The target is a DUF6894 family protein from Hyphomicrobiales, and the sequence shown may be only one domain of it.

Target sequence: MPRYYFNLVRSGEILPDSEGVDAPDDAAARRAAGDVIEEFRTLLSSQEREWEGWQLEIVDETGRVVAIIPLPKDCS

The binder is a nanobody, numbered here sequentially along its chain.

Starting nanobody: QVQLVESGGGSVQAGGSLRLSCAASGNVSIINEMGWFRQGPGKEREGVASIIIALGVPYYTDSVKGRFTISQDNAKNTIYLQMNSLKPEDTAMYFCAGAKGISFHGPRVDLMDYWGRGTQVTVSS

The two are predicted to dock like this:
């Protein structure tokens, strides 16, 4: 099963995903990334979020960029 | 080089509280995740709680959810572990750790790059 990495990126910064996730294809990886983003929302209060400019970058094992998904602002 | 120094350990009766601190120094800008781990007598080291520094996202192992709170003070390069409703099974050496990468499934021993020396927590019944 292919492995994908969800790096957190912002202009000039990369927080590399050291764990990764197994997914059968790019579409499944995108759905898993959506789950991660939603979990972030449940783990933090909206007032503690400093997410402006952060994006989730999905890459595969070869380094191919599958997608770049902006982290949503809180529910404003 | 990164140095991690824990403090705040001690002895307390069951139901009590303790607050651990971990101050990071040296090349702290390469640390993207920090966390607390513990090792009880005759047990392997296990994750307790972690935090993604840049975003403040916390993770907890199930046995401490609702009782322990991880937090950070980025101005001091310090994380904390507030431990409430302590139980005898929480007795362990508690270690601070840091990693150059991040993870999304809670604190993982095998993903940490830097370790403190530990601070003892003892909870008596």

The starting design laid two of its loops, CDR2 and CDR3, across a greasy patch bordered by charge, with a small contribution from CDR1. In CDR2, the binder's Leu55 sat against the target's Leu8, Trp51 and Trp54, while Val57, Pro58 and Tyr59 lined the helix carrying Phe40, Leu43 and Leu44. In CDR3, Ile102 met Leu8 and Leu15 and paired backbone to backbone with Pro16 and Ser18. Phe104 reached Phe6, Asp17, Val36 and Phe40. His105 and Arg108 both engaged the target's Glu19, the latter through a salt bridge. From CDR1, Asn32 touched Leu15.

All structures and rankings here were computed, not measured, so real binding could turn out differently. Each design was compared with the reference, the best design so far, and replaced it only by ranking higher.

## Asn32Thr

Asn32, in CDR1, rested against the target's Leu15. The substitution kept a polar side chain but made it smaller.

The design ranked lower than the reference. Thr32 still touched Leu15, and the binder's Ser103 gained a hydrogen bond to Glu19. Elsewhere, Leu55 lost Leu8 and Pro58 lost Leu43. Those lost hydrophobic contacts may account for the result, though the swap itself changed little locally.

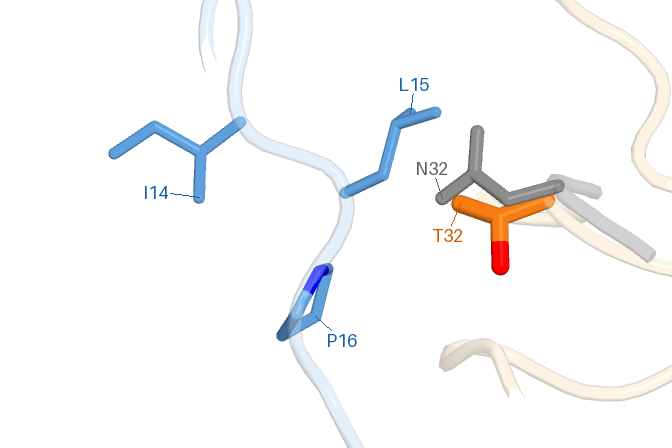
Asn32Thr beside the target's Ile14, Leu15 and Pro16, with the old side chain in gray, the new one in orange and target residues in blue. Here and below, any dashes link polar atoms that lie close in one sampled model; the text follows the consensus of the predictions, so the two can differ.

## Leu55Phe/Gly56Trp/Ile102Tyr

Two substitutions fell in CDR2 and one in CDR3. Leu55 covered the target's Leu8, Trp51 and Trp54; Gly56 had only slight contact with Leu44; Ile102 met Leu8 and Leu15 and made the backbone pairing with Pro16 and Ser18.

The combination was predicted to be damaging. Phe55 kept its predecessor's contacts, and Trp56 reached Gln47. Tyr102 kept the backbone pairing, touched more residues and hydrogen-bonded to the backbone of Phe6. Pro58, however, lost Leu43. The bulk added at 56 and 102 may have cost more than its contacts returned, but the three changes cannot be separated here.

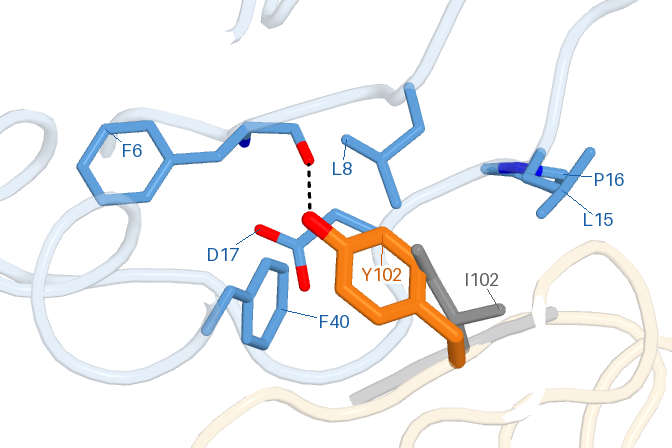
Ile102Tyr near the target's Phe6, Leu8, Leu15, Pro16, Asp17 and Phe40.

## Tyr59Leu/His105Asn

Tyr59, at the edge of CDR2, leaned on the target's Leu43. His105, in CDR3, touched Glu19 and hydrogen-bonded to it.

This design also ranked lower. Leu59 had no lasting contact with the target, and the neighboring Val57 lost Leu43. Asn105 kept the hydrogen bond to Glu19 and added one to the backbone of Gly20. The lost hydrophobic contact around Leu43 is the likelier reason, though neither substitution was tested alone.

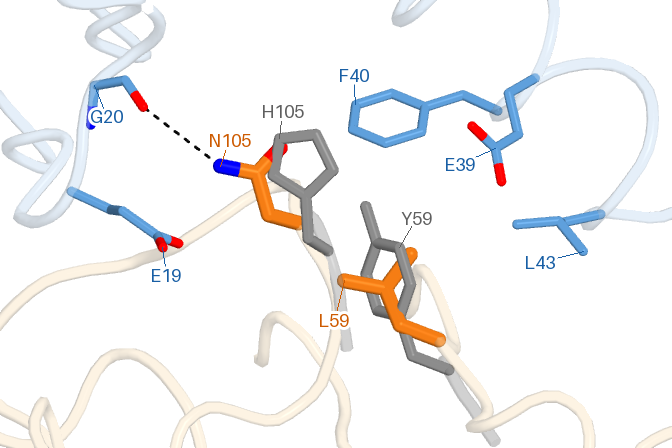
Tyr59Leu and His105Asn, with the target's Glu19, Gly20, Glu39, Phe40 and Leu43.

## Leu55Phe

Here the CDR2 substitution seen earlier in a trio was made alone. Leu55 touched the target's Leu8, Trp51 and Trp54.

It was predicted to be advantageous, and Phe55 entered the reference. The new ring met Leu15, Phe40, Leu44 and both tryptophans, giving up Leu8. An aromatic side chain plausibly suits such a greasy, tryptophan-rich surface. The result also suggests that the earlier trio was held back by Gly56Trp, Ile102Tyr or the combination, rather than by Phe55 itself.

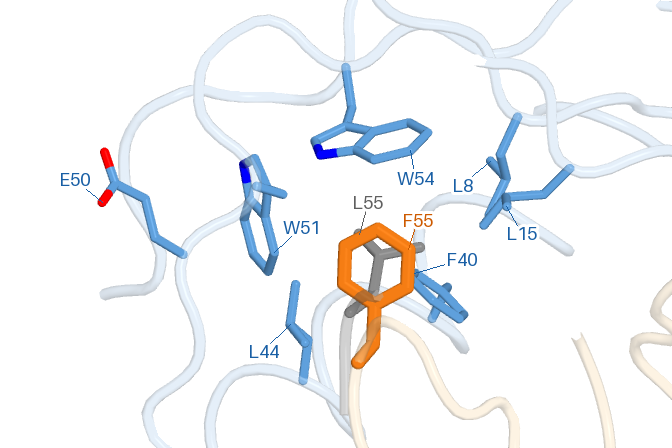
Leu55Phe among the target's Leu8, Leu15, Phe40, Leu44, Glu50, Trp51 and Trp54.

## Val57Ala/Phe104Tyr/His105Arg

In the new reference, Val57 pressed on the target's Phe40, Leu43 and Leu44. Phe104 covered Phe6, Leu8, Asp17, Val36 and Phe40, and His105 held Glu19 through hydrogen bonds from both side chain and backbone.

The three together were predicted to be deleterious. Ala57 made only marginal contact with Leu44 and Gln47. Tyr104 lost Phe6 and Leu8 but gained Glu39, while Arg105 formed salt bridges with Glu19 and Glu39. The new charge pairing evidently did not compensate. The shrunken hydrophobic side chain at 57 is one plausible cause, not an isolated one.

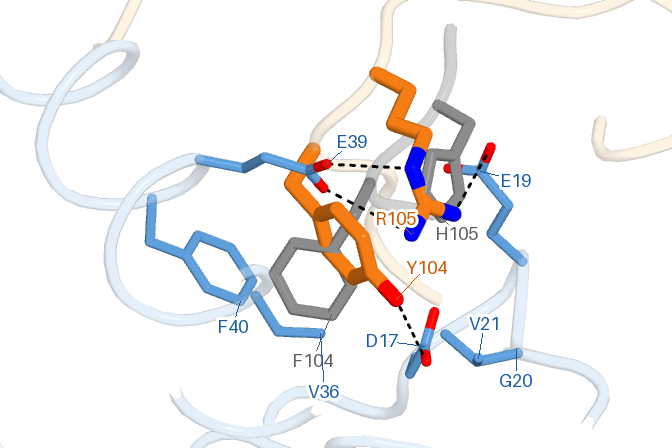
Phe104Tyr and His105Arg, with the target's Asp17, Glu19, Gly20, Val21, Val36, Glu39 and Phe40.

## Gly101Phe

Gly101, in CDR3, lay close to the target's Pro16 and Ser18 with only slight contact. The substitution put a large aromatic side chain there.

The design ranked far lower, and the model could not place it reliably against the target, so no new contacts can be described. A bulky side chain probably had too little room at a position where glycine ran so near the target.

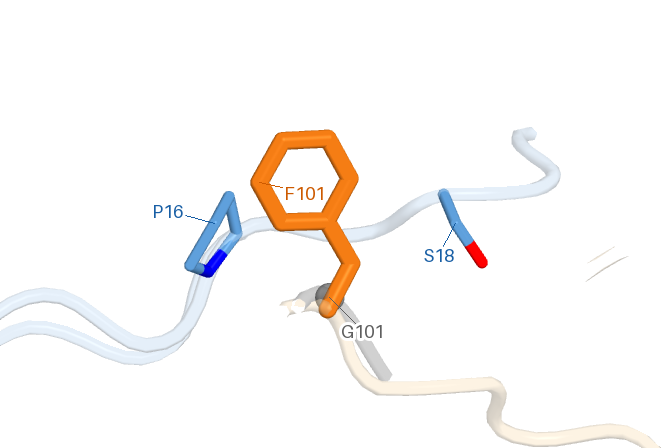
Gly101Phe beside the target's Pro16 and Ser18.

## Phe55Met/Tyr59Trp

Both substitutions were in CDR2. Phe55 touched the target's Leu15, Phe40, Leu44, Trp51 and Trp54, and Tyr59 touched Leu43.

The pair ranked below the reference. Met55 kept Phe40 and the two tryptophans and regained Leu8, but lost Leu15 and Leu44. Trp59 had no stable contact with the target, even though it was larger than the tyrosine it replaced. The lost hydrophobic contacts at both positions fit the outcome, but their shares are unknown.

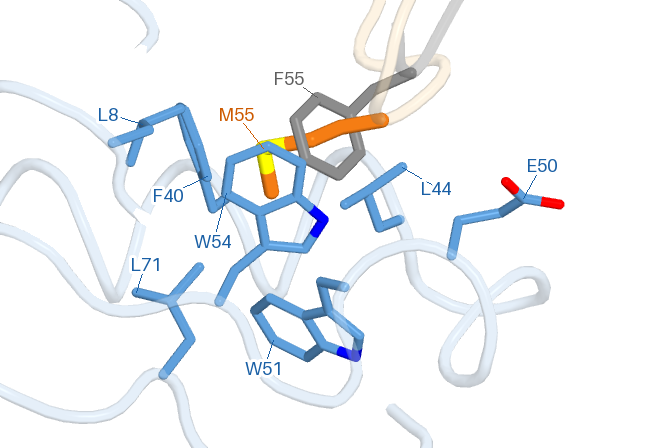
Phe55Met near the target's Leu8, Phe40, Leu44, Glu50, Trp51, Trp54 and Leu71.

## Val57Ile/Phe104Tyr/Arg108Ser

Val57 rested on the target's Phe40, Leu43 and Leu44; Phe104 on Phe6, Leu8, Asp17, Val36 and Phe40; and Arg108, in CDR3, formed a salt bridge with Glu19.

The combination was predicted to be damaging. Ile57 kept all of valine's contacts. Tyr104 hydrogen-bonded to the backbone of Phe6, and its own backbone bonded to Glu19, though it lost Leu8. Ser108 touched nothing steadily. Losing a positive charge opposite Glu19 is a reasonable explanation, but two other substitutions came with it.

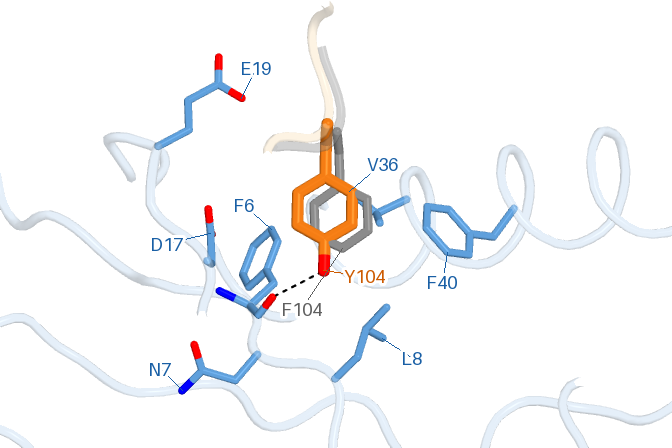
Phe104Tyr with the target's Phe6, Asn7, Leu8, Asp17, Glu19, Val36 and Phe40.

## Phe55Leu/Ser103Lys/Phe104Asp

Phe55 covered the greasy patch around the target's Phe40 and two tryptophans. Ser103, in CDR3, touched Glu19, and Phe104 filled the space among Phe6, Leu8, Asp17, Val36 and Phe40.

This design ranked far lower, without a dependable placement from which to read contacts. Asp104 put a negative charge into a largely hydrophobic site that also held the target's Asp17, which is the most plausible problem. The three substitutions were not separated.

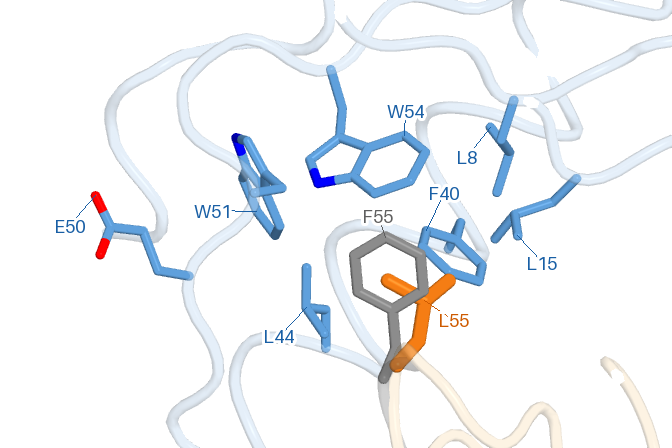
Phe55Leu laid onto the earlier design's pose, with the target's Leu8, Leu15, Phe40, Leu44, Glu50, Trp51 and Trp54.

## Phe55Leu/Gly56Ser/Pro58Thr

All three substitutions were in CDR2. Phe55 still spanned the target's Leu15, Phe40, Leu44, Trp51 and Trp54. Gly56 only grazed Gln47 and Arg49, and Pro58 touched Gln47.

Together they were predicted to be beneficial, and all three were carried forward. Leu55 kept Phe40 and Trp54. Ser56 touched Arg49 and hydrogen-bonded to it through its backbone, while Thr58 bonded to Gln47 through both backbone and side chain. Polar residues at 56 and 58 probably suited this polar edge of the site. Because Phe55 had outranked Leu55 when tested alone, leucine's return need not have been the source of the gain.

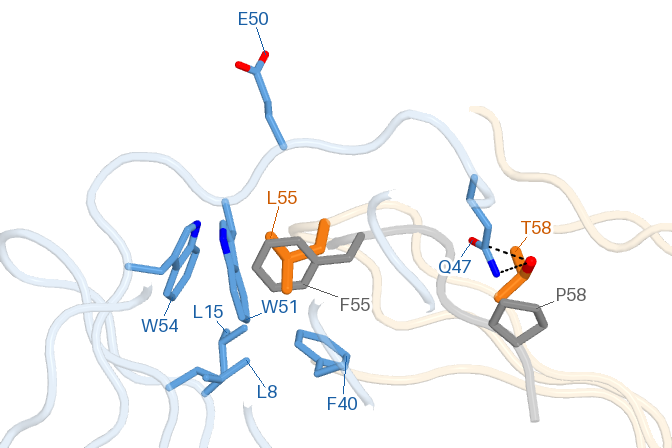
Phe55Leu and Pro58Thr, with the target's Leu8, Leu15, Phe40, Gln47, Glu50, Trp51 and Trp54.

## Ile52Val/Ser56Gln/Val57Ile

Ile52, in CDR2, touched the target's Phe40. Ser56 held Arg49 through contact and a backbone hydrogen bond, and Val57 covered Phe40, Leu43 and Leu44.

The trio ranked far lower. Val52 lost Phe40 and only brushed Leu15. Gln56 preserved both interactions with Arg49, and Ile57 kept valine's contacts while adding Arg49. The binder's Gly101 also lost a backbone hydrogen bond to Ser18. The shorter side chain at 52 may have contributed, but these modest changes do not explain so large a drop.

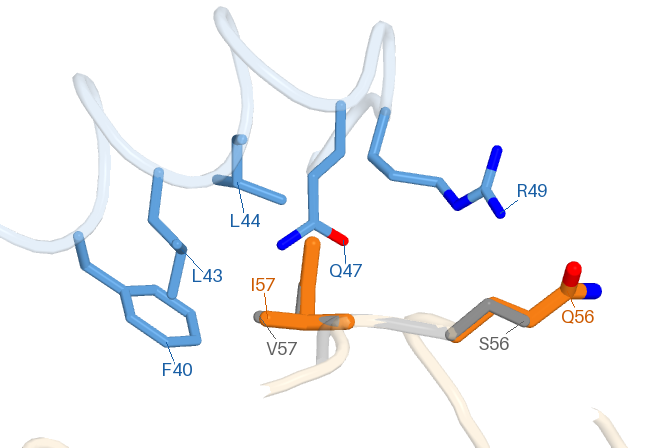
Ser56Gln and Val57Ile near the target's Phe40, Leu43, Leu44, Gln47 and Arg49.

## Asn32Lys/Leu55Pro

Asn32 touched the target's Leu15 from CDR1, and Leu55 touched Phe40 and Trp54 from CDR2.

The pair was predicted to be strongly deleterious. Lys32 still met Leu15. Pro55 contacted Glu50, Trp51 and Trp54 but no longer Phe40, and the binder's Ile52 and Ala54 lost hydrophobic contacts too. Proline's rigidity may have disturbed this part of CDR2, although the lysine cannot be ruled out as a cause.

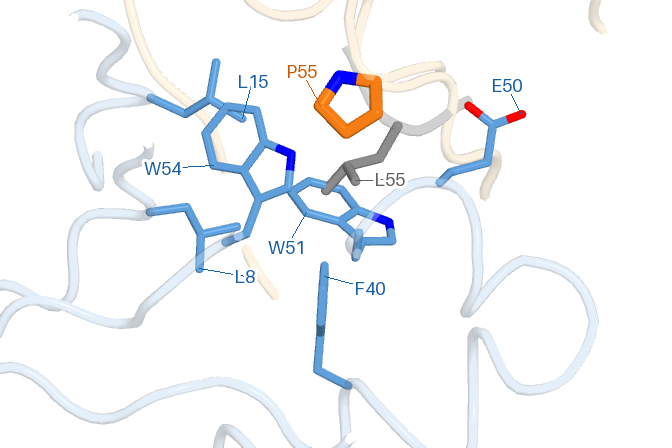
Leu55Pro among the target's Leu8, Leu15, Phe40, Glu50, Trp51 and Trp54.

## Ala99Gln/Phe104Tyr

Both substitutions were in CDR3. Ala99 had no steady contact with the target, whereas Phe104 covered Phe6, Leu8, Val36 and Phe40.

The design ranked higher and became the reference. Gln99 formed a hydrogen bond to Ser18. Tyr104 kept phenylalanine's contacts, regained Asp17 and hydrogen-bonded to the backbone of Phe6. Two backbone hydrogen bonds to Ser18, from Gly101 and Ile102, were lost. The likely benefit was added polar bonding without giving up the aromatic ring, but neither substitution was tested alone in this setting.

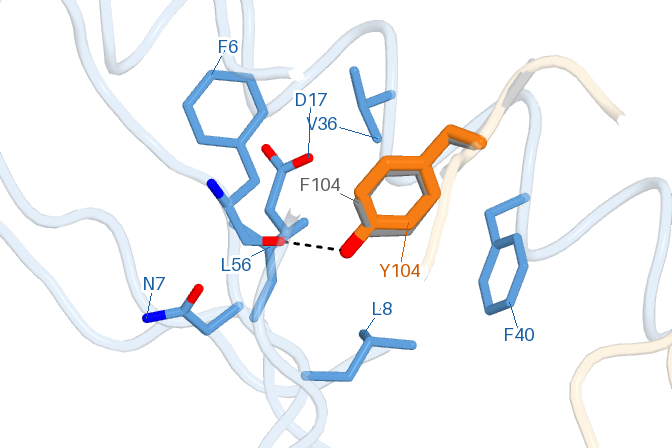
Phe104Tyr with the target's Phe6, Asn7, Leu8, Asp17, Val36, Phe40 and Leu56.

## Tyr104Asn

Tyr104 touched the target's Phe6, Leu8, Asp17, Val36 and Phe40 and hydrogen-bonded to the backbone of Phe6. The substitution left a small polar side chain in its place.

It was predicted to be highly damaging. Asn104 touched only Phe40, although its backbone bonded to Glu19. Leu55, over in CDR2, also lost Phe40 and Leu44. The simplest inference is that asparagine could not replace the tyrosine's broad aromatic surface.

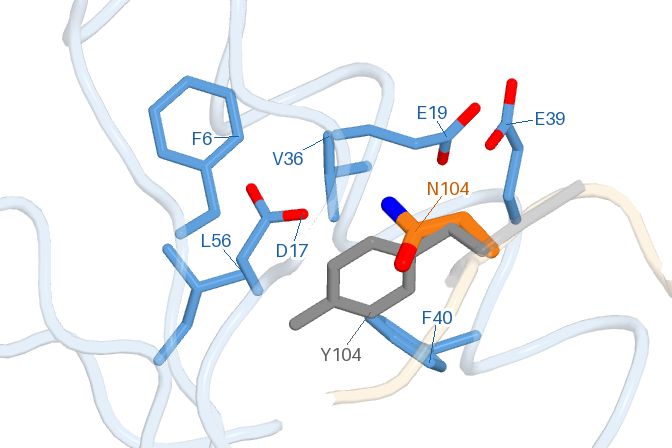
Tyr104Asn near the target's Phe6, Asp17, Glu19, Val36, Glu39, Phe40 and Leu56.

## Tyr59Pro/Arg108Ala/Leu111Met

Tyr59 leaned on the target's Leu43, Arg108 formed the salt bridge with Glu19, and Leu111, late in CDR3, touched Ser18 and Glu19.

The combination ranked lower. Pro59 kept only a trace of contact with Leu43, and Ala108 kept none with the target. Met111 retained both of leucine's contacts. The missing salt bridge is a likely contributor, perhaps along with the weakened contact at 59.

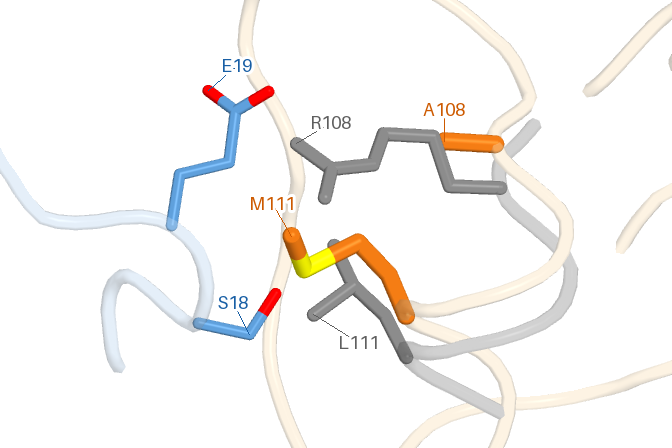
Arg108Ala and Leu111Met beside the target's Ser18 and Glu19.

## Ser56Asn/Ile102Val

Ser56 touched the target's Arg49 and held it through a backbone hydrogen bond. Ile102 met Leu8 and Leu15 while pairing its backbone with Pro16 and Ser18.

The pair was predicted to be neutral, ranking about level with the reference, which stayed as it was. Asn56 preserved both interactions with Arg49. Val102 lost Leu8 but kept Leu15 and the backbone pairing. Both swaps were chemically conservative, which fits the small effect.

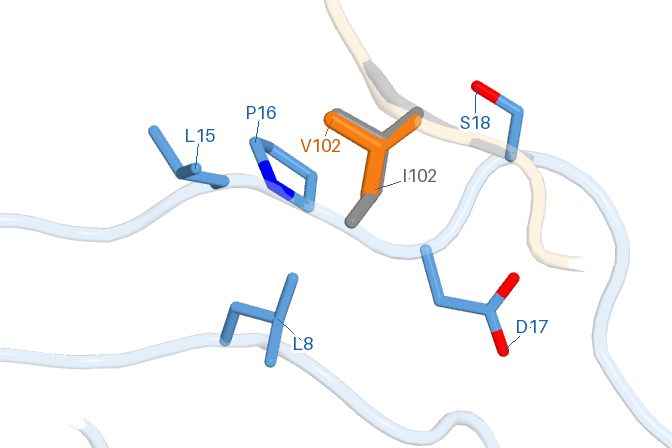
Ile102Val with the target's Leu8, Leu15, Pro16, Asp17 and Ser18.

## Gln99Ile/Gly101Asn/Ile102Tyr

Three nearby CDR3 positions changed. Gln99 hydrogen-bonded to the target's Ser18, Gly101 passed close to Pro16 and Ser18, and Ile102 combined its hydrophobic contacts with the backbone pairing.

The design ranked far lower, and its modeled placement was too uncertain to supply new contacts. Added bulk at 101 and 102, close to the target, is a plausible cause, as is the loss of the polar group at 99. The combination does not say which mattered most.

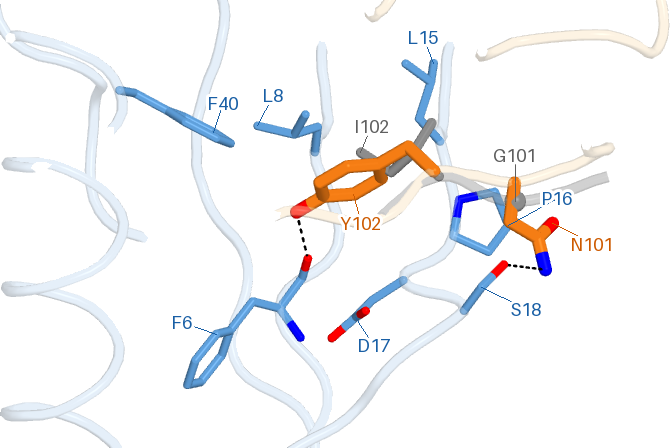
Gly101Asn and Ile102Tyr near the target's Phe6, Leu8, Leu15, Pro16, Asp17, Ser18 and Phe40.

## Tyr104Val

The reference still had Tyr104 spanning the target's Phe6, Leu8, Asp17, Val36 and Phe40, with its hydrogen bond to the backbone of Phe6. Valine kept the position hydrophobic but removed the ring and the hydroxyl.

This substitution was predicted to be severely deleterious. Val104 touched only Val36 and Phe40, and the binder's Ile52 and Leu55 both lost Phe40. Hydrophobic character alone was apparently not enough; the size of the aromatic side chain seemed to matter.

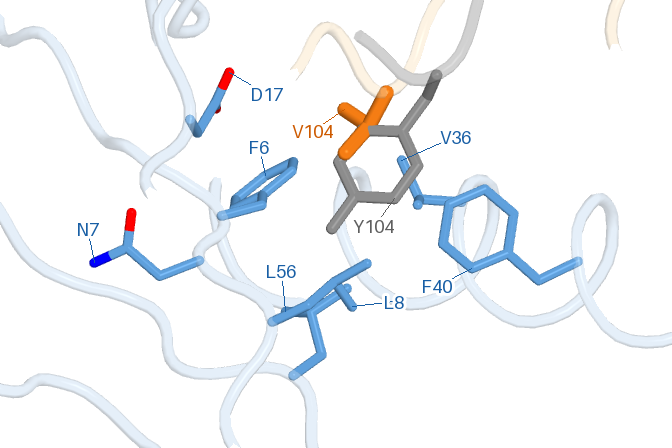
Tyr104Val among the target's Phe6, Asn7, Leu8, Asp17, Val36, Phe40 and Leu56.

## Gly101Leu

Gly101 still had only slight contact with the target's Pro16 and Ser18. Leucine added a medium-sized hydrophobic side chain.

The design ranked far lower, despite gaining contacts. Leu101 touched Pro16, Asp17 and Ser18, and Ile102 and Ser103 gained hydrogen bonds to Ser18. In exchange, Gln99 lost its bond to Ser18 and Leu55 lost Leu44. Crowding next to the target is the likely reason, and the extra contacts did not make up for it.

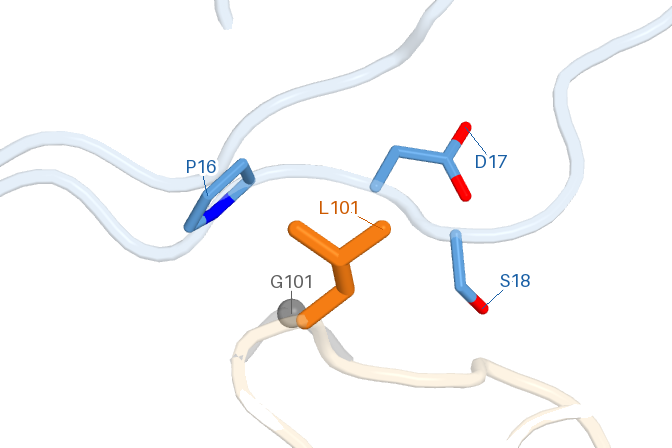
Gly101Leu beside the target's Pro16, Asp17 and Ser18.

## The best design and what the target favored

The reference set by Ala99Gln/Phe104Tyr remained the best design and ranked far above the starting one. It differed from the start by Gly56Ser, Pro58Thr, Ala99Gln and Phe104Tyr; position 55 had returned to leucine.

Final nanobody: QVQLVESGGGSVQAGGSLRLSCAASGNVSIINEMGWFRQGPGKEREGVASIIIALSVTYYTDSVKGRFTISQDNAKNTIYLQMNSLKPEDTAMYFCAGQKGISYHGPRVDLMDYWGRGTQVTVSS

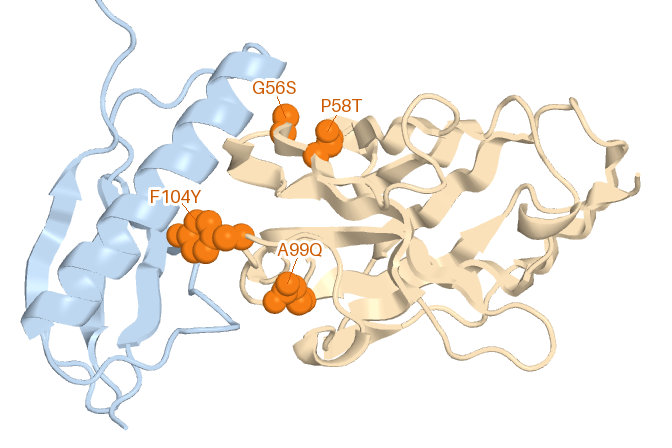
The whole final complex, with the target in pale blue, the binder in pale orange and the side chains that differ from the start as orange spheres.

The predictions favored a binder that covered the target's greasy center and answered its polar rim. Position 104 was the clearest anchor. It needed a large aromatic side chain: asparagine and valine each failed badly alone, and tyrosine could add a hydrogen bond to phenylalanine's contacts. Tyrosine still appeared in two lower-ranking combinations, so it did not guarantee success.

Position 55 favored a hydrophobic side chain facing Phe40 and the tryptophans. Phenylalanine beat leucine in the original setting, yet leucine served in the best design; proline appeared only in a much poorer pair. Val57 and Tyr59 supported the helix around Leu43, and no replacement tried at either ranked higher, though all were tested in combinations. Ile102 supplied hydrophobic contact and backbone pairing. Valine there was tolerated alongside Ser56Asn, while tyrosine appeared only in poorer combinations.

At the rim, small polar residues at 56 and 58 suited Arg49 and Gln47, and glutamine at 99 could reach Ser18, though these gains came in groups. Facing Glu19, a positive charge at 108 appeared worth keeping, since both designs that removed it ranked lower, again alongside other changes.

The firmest warning concerned Gly101. Phenylalanine and leucine each failed badly there alone, and asparagine did so in company. The predictions favored leaving that position small, keeping negative charge away from 104, and not assuming that more contacts meant a better binder.